Editing a minibinder against a DUF2971 domain-containing protein

The target is a DUF2971 domain-containing protein from Pseudomonadota.

Target sequence: MWKIYRENSHDLGFVLANLFSQSIDIREFNLWIDRVILQMPIDETPHYVFDLIDFNQGLCHIYKIIGFAPNSDLSEAEKNALTGIAFARNINLYEPDMTKAEALKALEENPHILDRYRLFFPFIEIDQTNVF

Starting binder sequence: MKKISKEELESMGVDPKEFEEALKIARESDDPEEIEEAALWLIEKAEEAKENGVINGLILLKAIYAAAPPKNRKKLRKILKEFFQELKEAEKQ

Computed backbone of the complex, before any changes:
Amino acid sequence: MWKIYRENSHDLGFVLANLFSQSIDIREFNLWIDRVILQMPIDETPHYVFDLIDFNQGLCHIYKIIGFAPNSDLSEAEKNALTGIAFARNINLYEPDMTKAEALKALEENPHILDRYRLFFPFIEIDQTNVF
Amino acid sequence: MKKISKEELESMGVDPKEFEEALKIARESDDPEEIEEAALWLIEKAEEAKENGVINGLILLKAIYAAAPPKNRKKLRKILKEFFQELKEAEKQ
């Protein structure tokens, strides 16, 4: 089951870390919300999940809807790997804080991040030639 | 993802064979009028199930949503939000 609760939020935290790292966009975030709704029993699904259906507001509003600050438990190196995924997807990053080479190196050094990304977002294709 | 069982459908007053046929028509028919009729019937069953408890309506609506083609899911998401709002109101009482 997804770790999407105030006391255990590591999966929601990972998804938000992807969103803020630009490795997924709002449309792809909404596809993940759809997976949560389809996979979890209604009585185990936090109320905020239904409020996030078709979310299309600025990212600064997302924490107000969730009602707490999720914890990704990601190291700085692991977050840099998410930026690597964004570069590997050929995303034109807004104000990147590292070079493509630096981000792709972080991704190469943290292959479990790419594995988790593919598990979370099976609807996203990544060109194999862009990742190691 | 769990399919709704025959027993769950029957407990909500829904004939499982009619439900599966309506889902098939909504997914596979070439006739837009047939598709619309099947979709309206399915939504009506979720509304009727809701009369016996909002959670029952949500369970049925989720099963419809899971089976629906992507092109039909946007309207169903709006209905899901409405049913969930009713559940929240019921829980306050």

All structures and binding outcomes here are predicted by computation, not measured.

1. The binder edit Glu21→Lys leaves predicted binding essentially unchanged. Position 21 lies in helix 2, and neither side chain keeps up a contact with the target, which probably explains why reversing the charge matters so little. Elsewhere, binder Lys81 settles against target Asp51 without evident benefit. The starting design remains the current lead.

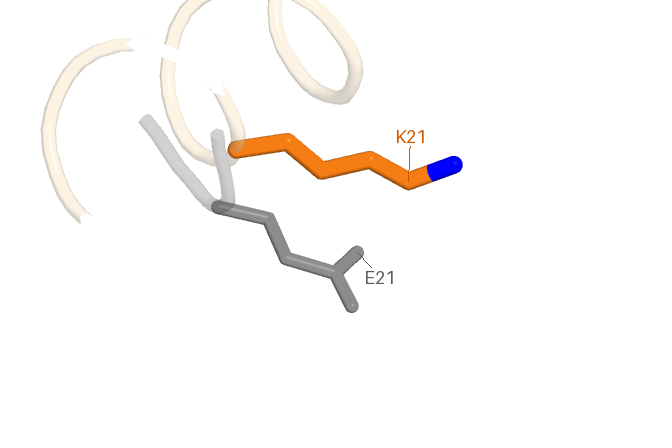
Glu21→Lys, with the old side chain in gray and the new one in orange; target residues, blue in close-ups, are too distant to appear here. In every panel, a dashed line is a polar contact in that particular model; the text goes by what most predictions agree on, which may be fewer bonds.

2. Phe84→Leu is predicted to diminish binding sharply. In the current lead, this helix 5 phenylalanine rests against target His47 and Phe50. With leucine, the binder cannot be placed reliably on the target, so there are no new contacts to interpret. A branched aliphatic side chain may be a poor substitute for a flat ring beside these aromatic neighbors. The edit is dropped.

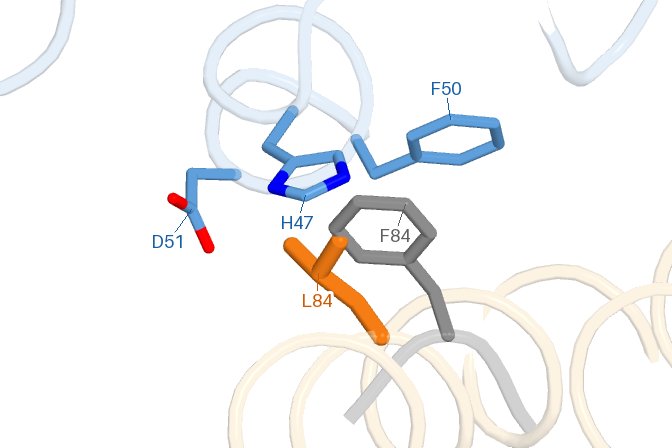
Phe84→Leu beside target His47, Phe50 and Asp51.

3. With Phe84→Trp, the modelled interaction gets weaker. Tryptophan still meets target His47 and Phe50, but the hydrogen bond from binder Glu91 to target His47 disappears. The larger ring may disturb the fit around that histidine, so being aromatic is apparently not enough. The current lead keeps Phe84.

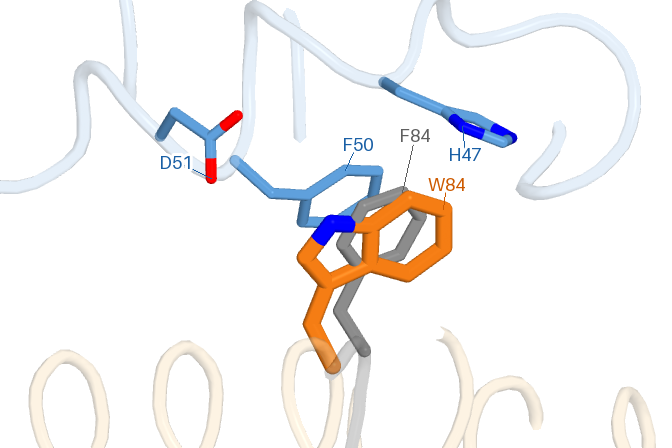
Phe84→Trp with target His47, Phe50 and Asp51.

4. The Pro32→Leu candidate is inferior by the score. Neither residue at this helix 3 position has a lasting contact with the target, yet the interface shifts. Binder Ile55 loses its packing against target Ile42, as does binder Arg77 against target Asp54, while binder Lys81 gains packing and a backbone hydrogen bond with target Asp51. Proline may help set the binder's shape, though the contacts establish no cause. Pro32 stays.

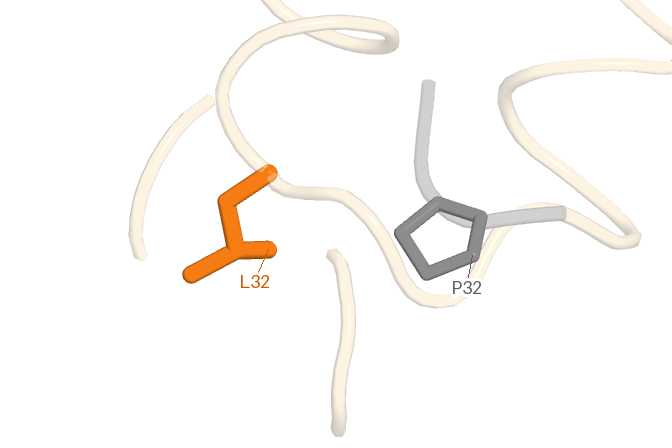
Pro32→Leu, with the old binder overlaid on the new pose and no target residue near enough to draw.

5. Trp41→Ser/Lys81→Glu/Phe84→Leu makes the modelled interaction much weaker, and no dependable bound arrangement emerges. In the current lead, binder Trp41 has no stable target contact, whereas Lys81 lies against target Ile53 and hydrogen-bonds to its backbone. Glutamate cannot donate that bond and would bring negative charge near target Asp51 and Asp54. However, Phe84→Leu is very damaging alone, so the cost of the other edits is unknown. None is kept.

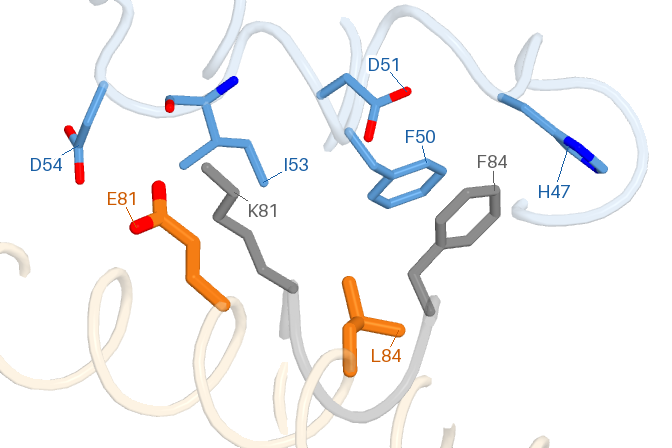
Phe84→Leu and Lys81→Glu overlaid on the earlier pose, with target His47, Phe50, Asp51, Ile53 and Asp54.

6. Lys24→Glu is about level with the current lead by the score. This is another charge reversal in helix 2, and neither the old residue nor the new one engages the target consistently. As in candidate 1, binder Lys81 picks up packing against target Asp51 to no clear effect. The starting design is retained.

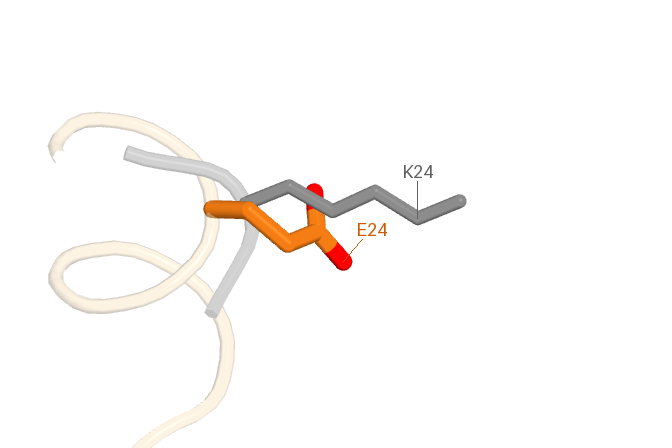
Lys24→Glu, with the old binder superposed on the new pose and no target residue within drawing range.

7. Asn56→Ala/Phe84→Ala/Glu91→Arg is predicted to boost binding. Binder position 56, in helix 4, has no regular target partner before or after. Ala84 keeps contact with target Phe50 but no longer reaches His47, and Arg91 gives up the glutamate's hydrogen bond to that histidine without finding a steady replacement. Binder Lys81 adds packing and a backbone hydrogen bond with target Asp51, while binder Ile55 loses its packing against target Ile42.

Alanine may let helix 5 sit more comfortably, and exchanging glutamate for arginine may suit this acidic target surface even without direct contact. Because the edits arrive together, none can take the credit alone. All three are carried forward in the current lead.

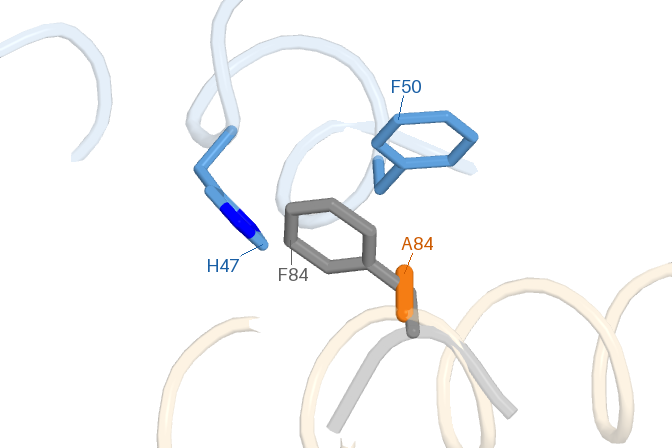
Phe84→Ala next to target His47 and Phe50.

8. Ile79→Leu is superior by the score. Neither isomer at this helix 5 position holds a contact with the target. Binder Lys62 gains packing against target Ile37, but binder Arg73 loses its salt bridge to target Asp34, and binder Lys81 loses its new contacts with target Asp51. These changes do not readily explain the gain, and better packing within the binder is only a possibility. Leu79 joins the current lead.

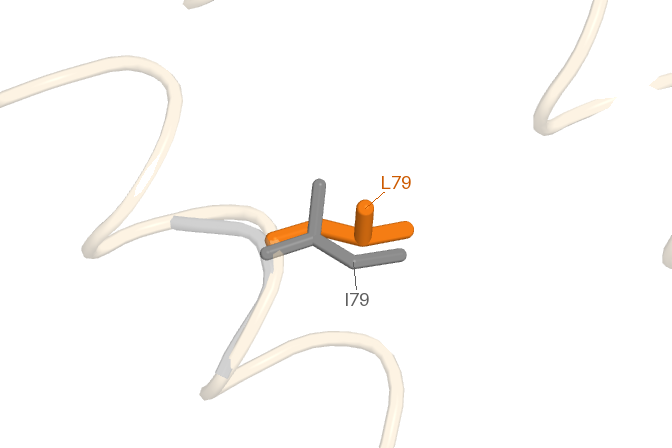
Ile79→Leu, with no target residue close enough to show.

9. Met1→Gln/Arg77→His/Lys81→Met is predicted to diminish binding greatly, leaving the binder's placement uncertain. In the current lead, Met1 touches target Leu38 from a loop, Arg77 lies against target Ile53 and Asp54 and forms a salt bridge with the latter, and Lys81 hydrogen-bonds to the backbone of target Ile53. Histidine is shorter than arginine and mostly neutral, and methionine lacks lysine's charged donor group. Losing these polar links is a plausible cause, although the edits are not separated. The candidate is set aside.

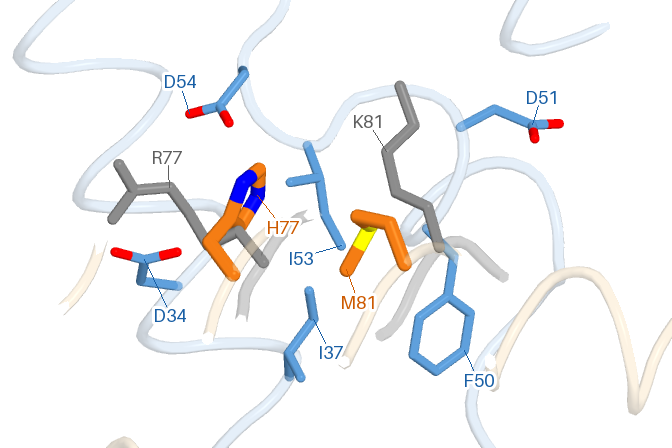
Lys81→Met and Arg77→His overlaid on the earlier pose, among target Asp34, Ile37, Phe50, Asp51, Ile53 and Asp54.

10. The Glu36→Lys/Lys81→Glu/Ala84→Leu candidate is far inferior by the score and yields no trustworthy complex. Binder Glu36, in helix 3, has no persistent target contact to lose. The other edits replace the lysine that bonds to the backbone of target Ile53 and the alanine that meets target Phe50. Glu81 and Leu84 also occur together in candidate 5, which casts suspicion on them without dividing the blame. The current lead is unchanged.

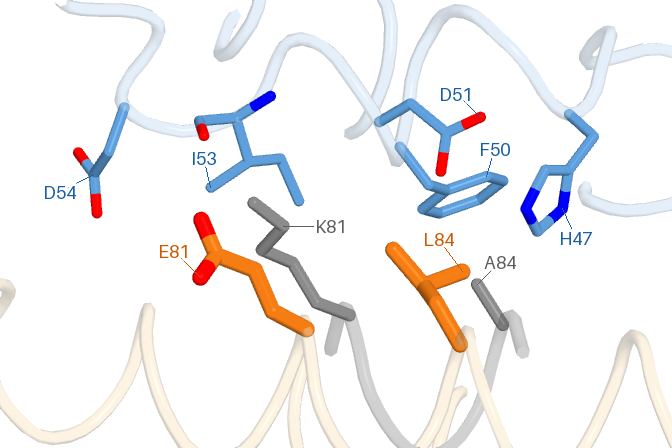
Lys81→Glu and Ala84→Leu placed on the earlier pose, with target His47, Phe50, Asp51, Ile53 and Asp54.

11. With Ala84→Tyr, the modelled interaction gets much weaker. Tyrosine reaches target His47 as well as Phe50, whereas alanine meets only Phe50. Meanwhile, packing is lost between binder Lys88 and target His47, and between binder Lys62 and target Ile37. The bulky ring may gain its contact at the expense of the surrounding fit, so touching more of the target need not help. Ala84 stays.

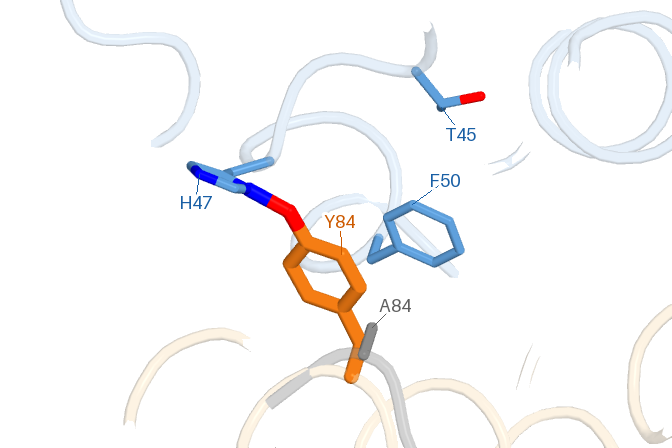
Ala84→Tyr alongside target Thr45, His47 and Phe50.

12. Leu80→Pro is predicted to diminish binding severely. Binder Leu80 only grazes target Phe50 and Ile53, yet the proline candidate has no reliable docking position. Proline lacks the backbone amide hydrogen needed within a helix, so it probably distorts helix 5 between the binder's contact residues Arg77 and Lys81. The edit is discarded.

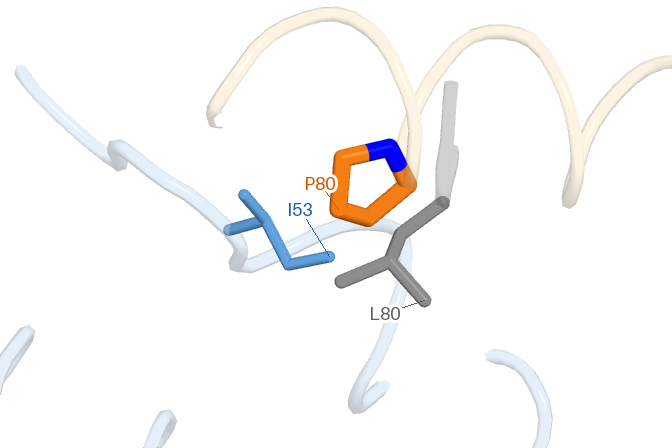
Leu80→Pro superposed on the earlier pose, near target Ile53.

13. Met1→Ile/Leu58→Ile/Ala84→Tyr is markedly inferior by the score. The new isoleucines preserve the old hydrophobic contacts, position 1 with target Leu38 and position 58, in helix 4, with target Ile42. Tyr84 again spans target His47 and Phe50. Binder Arg77 gains a salt bridge to target Asp34, but binder Lys81 loses both its packing and its hydrogen bond with target Ile53. Given candidate 11, tyrosine could account for the large drop, leaving the effect of the isoleucines unresolved. None of these edits advances.

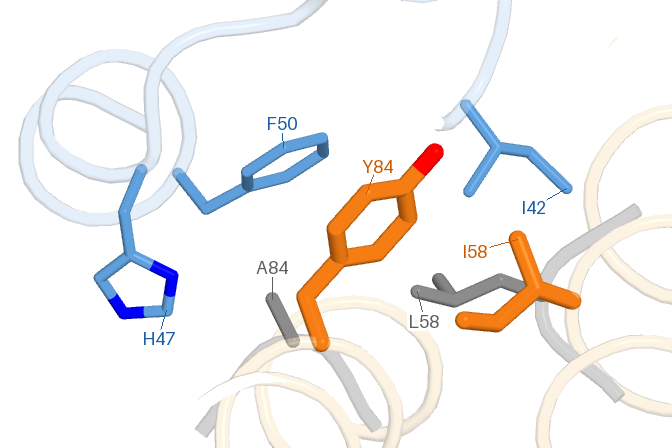
Ala84→Tyr and Leu58→Ile with target Ile42, His47 and Phe50.

14. After Gln85→Ser, the modelled interaction is about as strong as before. Both side chains at this helix 5 position only brush target His47, which may be why shortening the residue is tolerated. Binder Lys62 loses its packing against target Ile37 at no apparent cost. The current lead keeps Gln85.

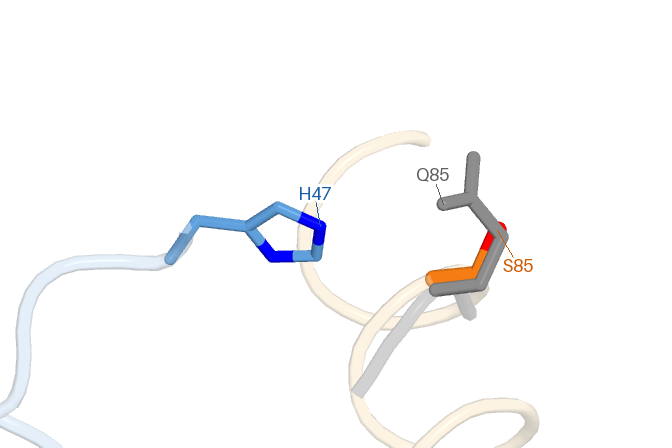
Gln85→Ser beside target His47.

15. Arg77→Glu is predicted to diminish binding by a wide margin, and no convincing bound structure results. The binder's arginine lies along target Ile53 and Asp54 and pairs its positive charge with that aspartate. Glutamate would turn this attraction into repulsion. This single edit isolates position 77 as candidate 9 does not, and both results fit a need for a long, positively charged side chain. Arg77 is retained.

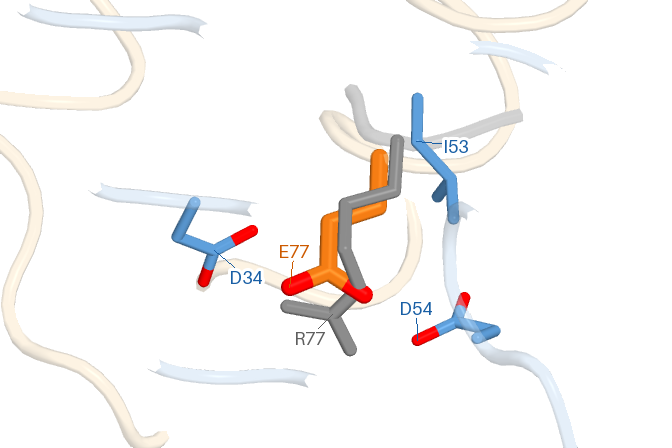
Arg77→Glu overlaid on the earlier pose, with target Asp34, Ile53 and Asp54.

16. With Ile55→Leu, the modelled interaction gets stronger. In the current lead, this helix 4 isoleucine scarcely reaches target Ile42, whereas leucine packs against it. Moving the branch one carbon farther from the backbone probably puts hydrophobic bulk where the target can meet it. Elsewhere, binder Lys81 regains packing against target Asp51, and binder Lys62 loses it against target Ile37. The edit is kept.

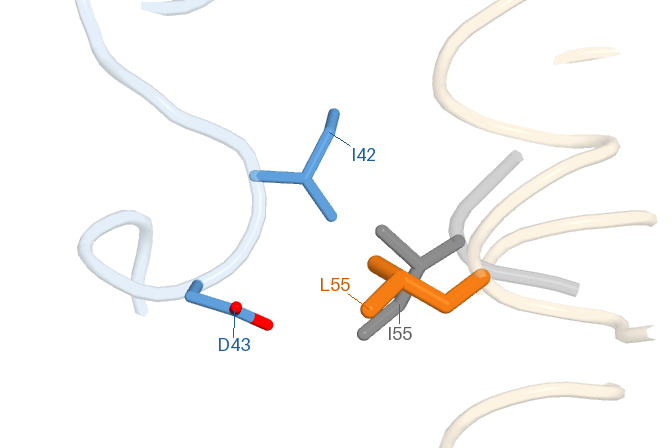
Ile55→Leu next to target Ile42 and Asp43.

Candidate 16 is the best design overall, carrying Ile55→Leu/Asn56→Ala/Ile79→Leu/Phe84→Ala/Glu91→Arg. It is far superior to the start by the score, and its interface is predicted with confidence.

Final binder sequence: MKKISKEELESMGVDPKEFEEALKIARESDDPEEIEEAALWLIEKAEEAKENGVLAGLILLKAIYAAAPPKNRKKLRKLLKEFAQELKEARKQ

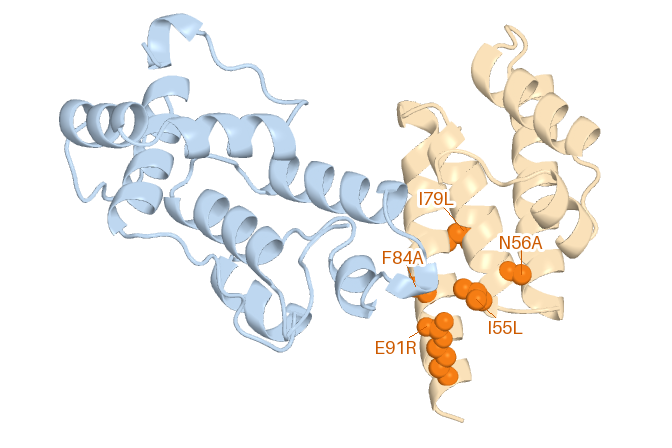
The whole final complex, with the target in pale blue, the binder in pale orange and side chains that differ from the start as orange spheres.

The predictions favor a binder that offers hydrophobic packing from helix 4 and positive charge from helix 5. On helix 4, aliphatic Leu55, Leu58 and Ile59 gather around target Ile42, with leucine preferred to isoleucine at position 55. Binder Lys62 hydrogen-bonds to the backbone of target Ile37 and Met40 while lying against Leu38 and Ile42. Binder Tyr65 hydrogen-bonds to target Asp34 and also rests on Leu38. No candidate edits Lys62 or Tyr65, so their value is inferred from contacts alone.

On helix 5 of the final model, Arg73, Arg77 and Arg91 form salt bridges with target Asp34, Asp54 and Asp43, respectively, and the evidence is most direct for Arg77. Binder Lys81 packs against target Asp51 and Ile53 and donates a hydrogen bond to the latter's backbone. Target His47 receives a hydrogen bond from binder Gln85 and packing from binder Lys88. At binder position 84, facing target Phe50, the best designs carry a small alanine. They also carry Leu79, which helps without steady target contact.

The predictions disfavor leucine, tryptophan or tyrosine at binder position 84, glutamate at 77 and proline at 80. Keeping Lys81 is prudent, although its replacements appear only alongside other edits, and the charge reversals in helix 2 offer no predicted gain.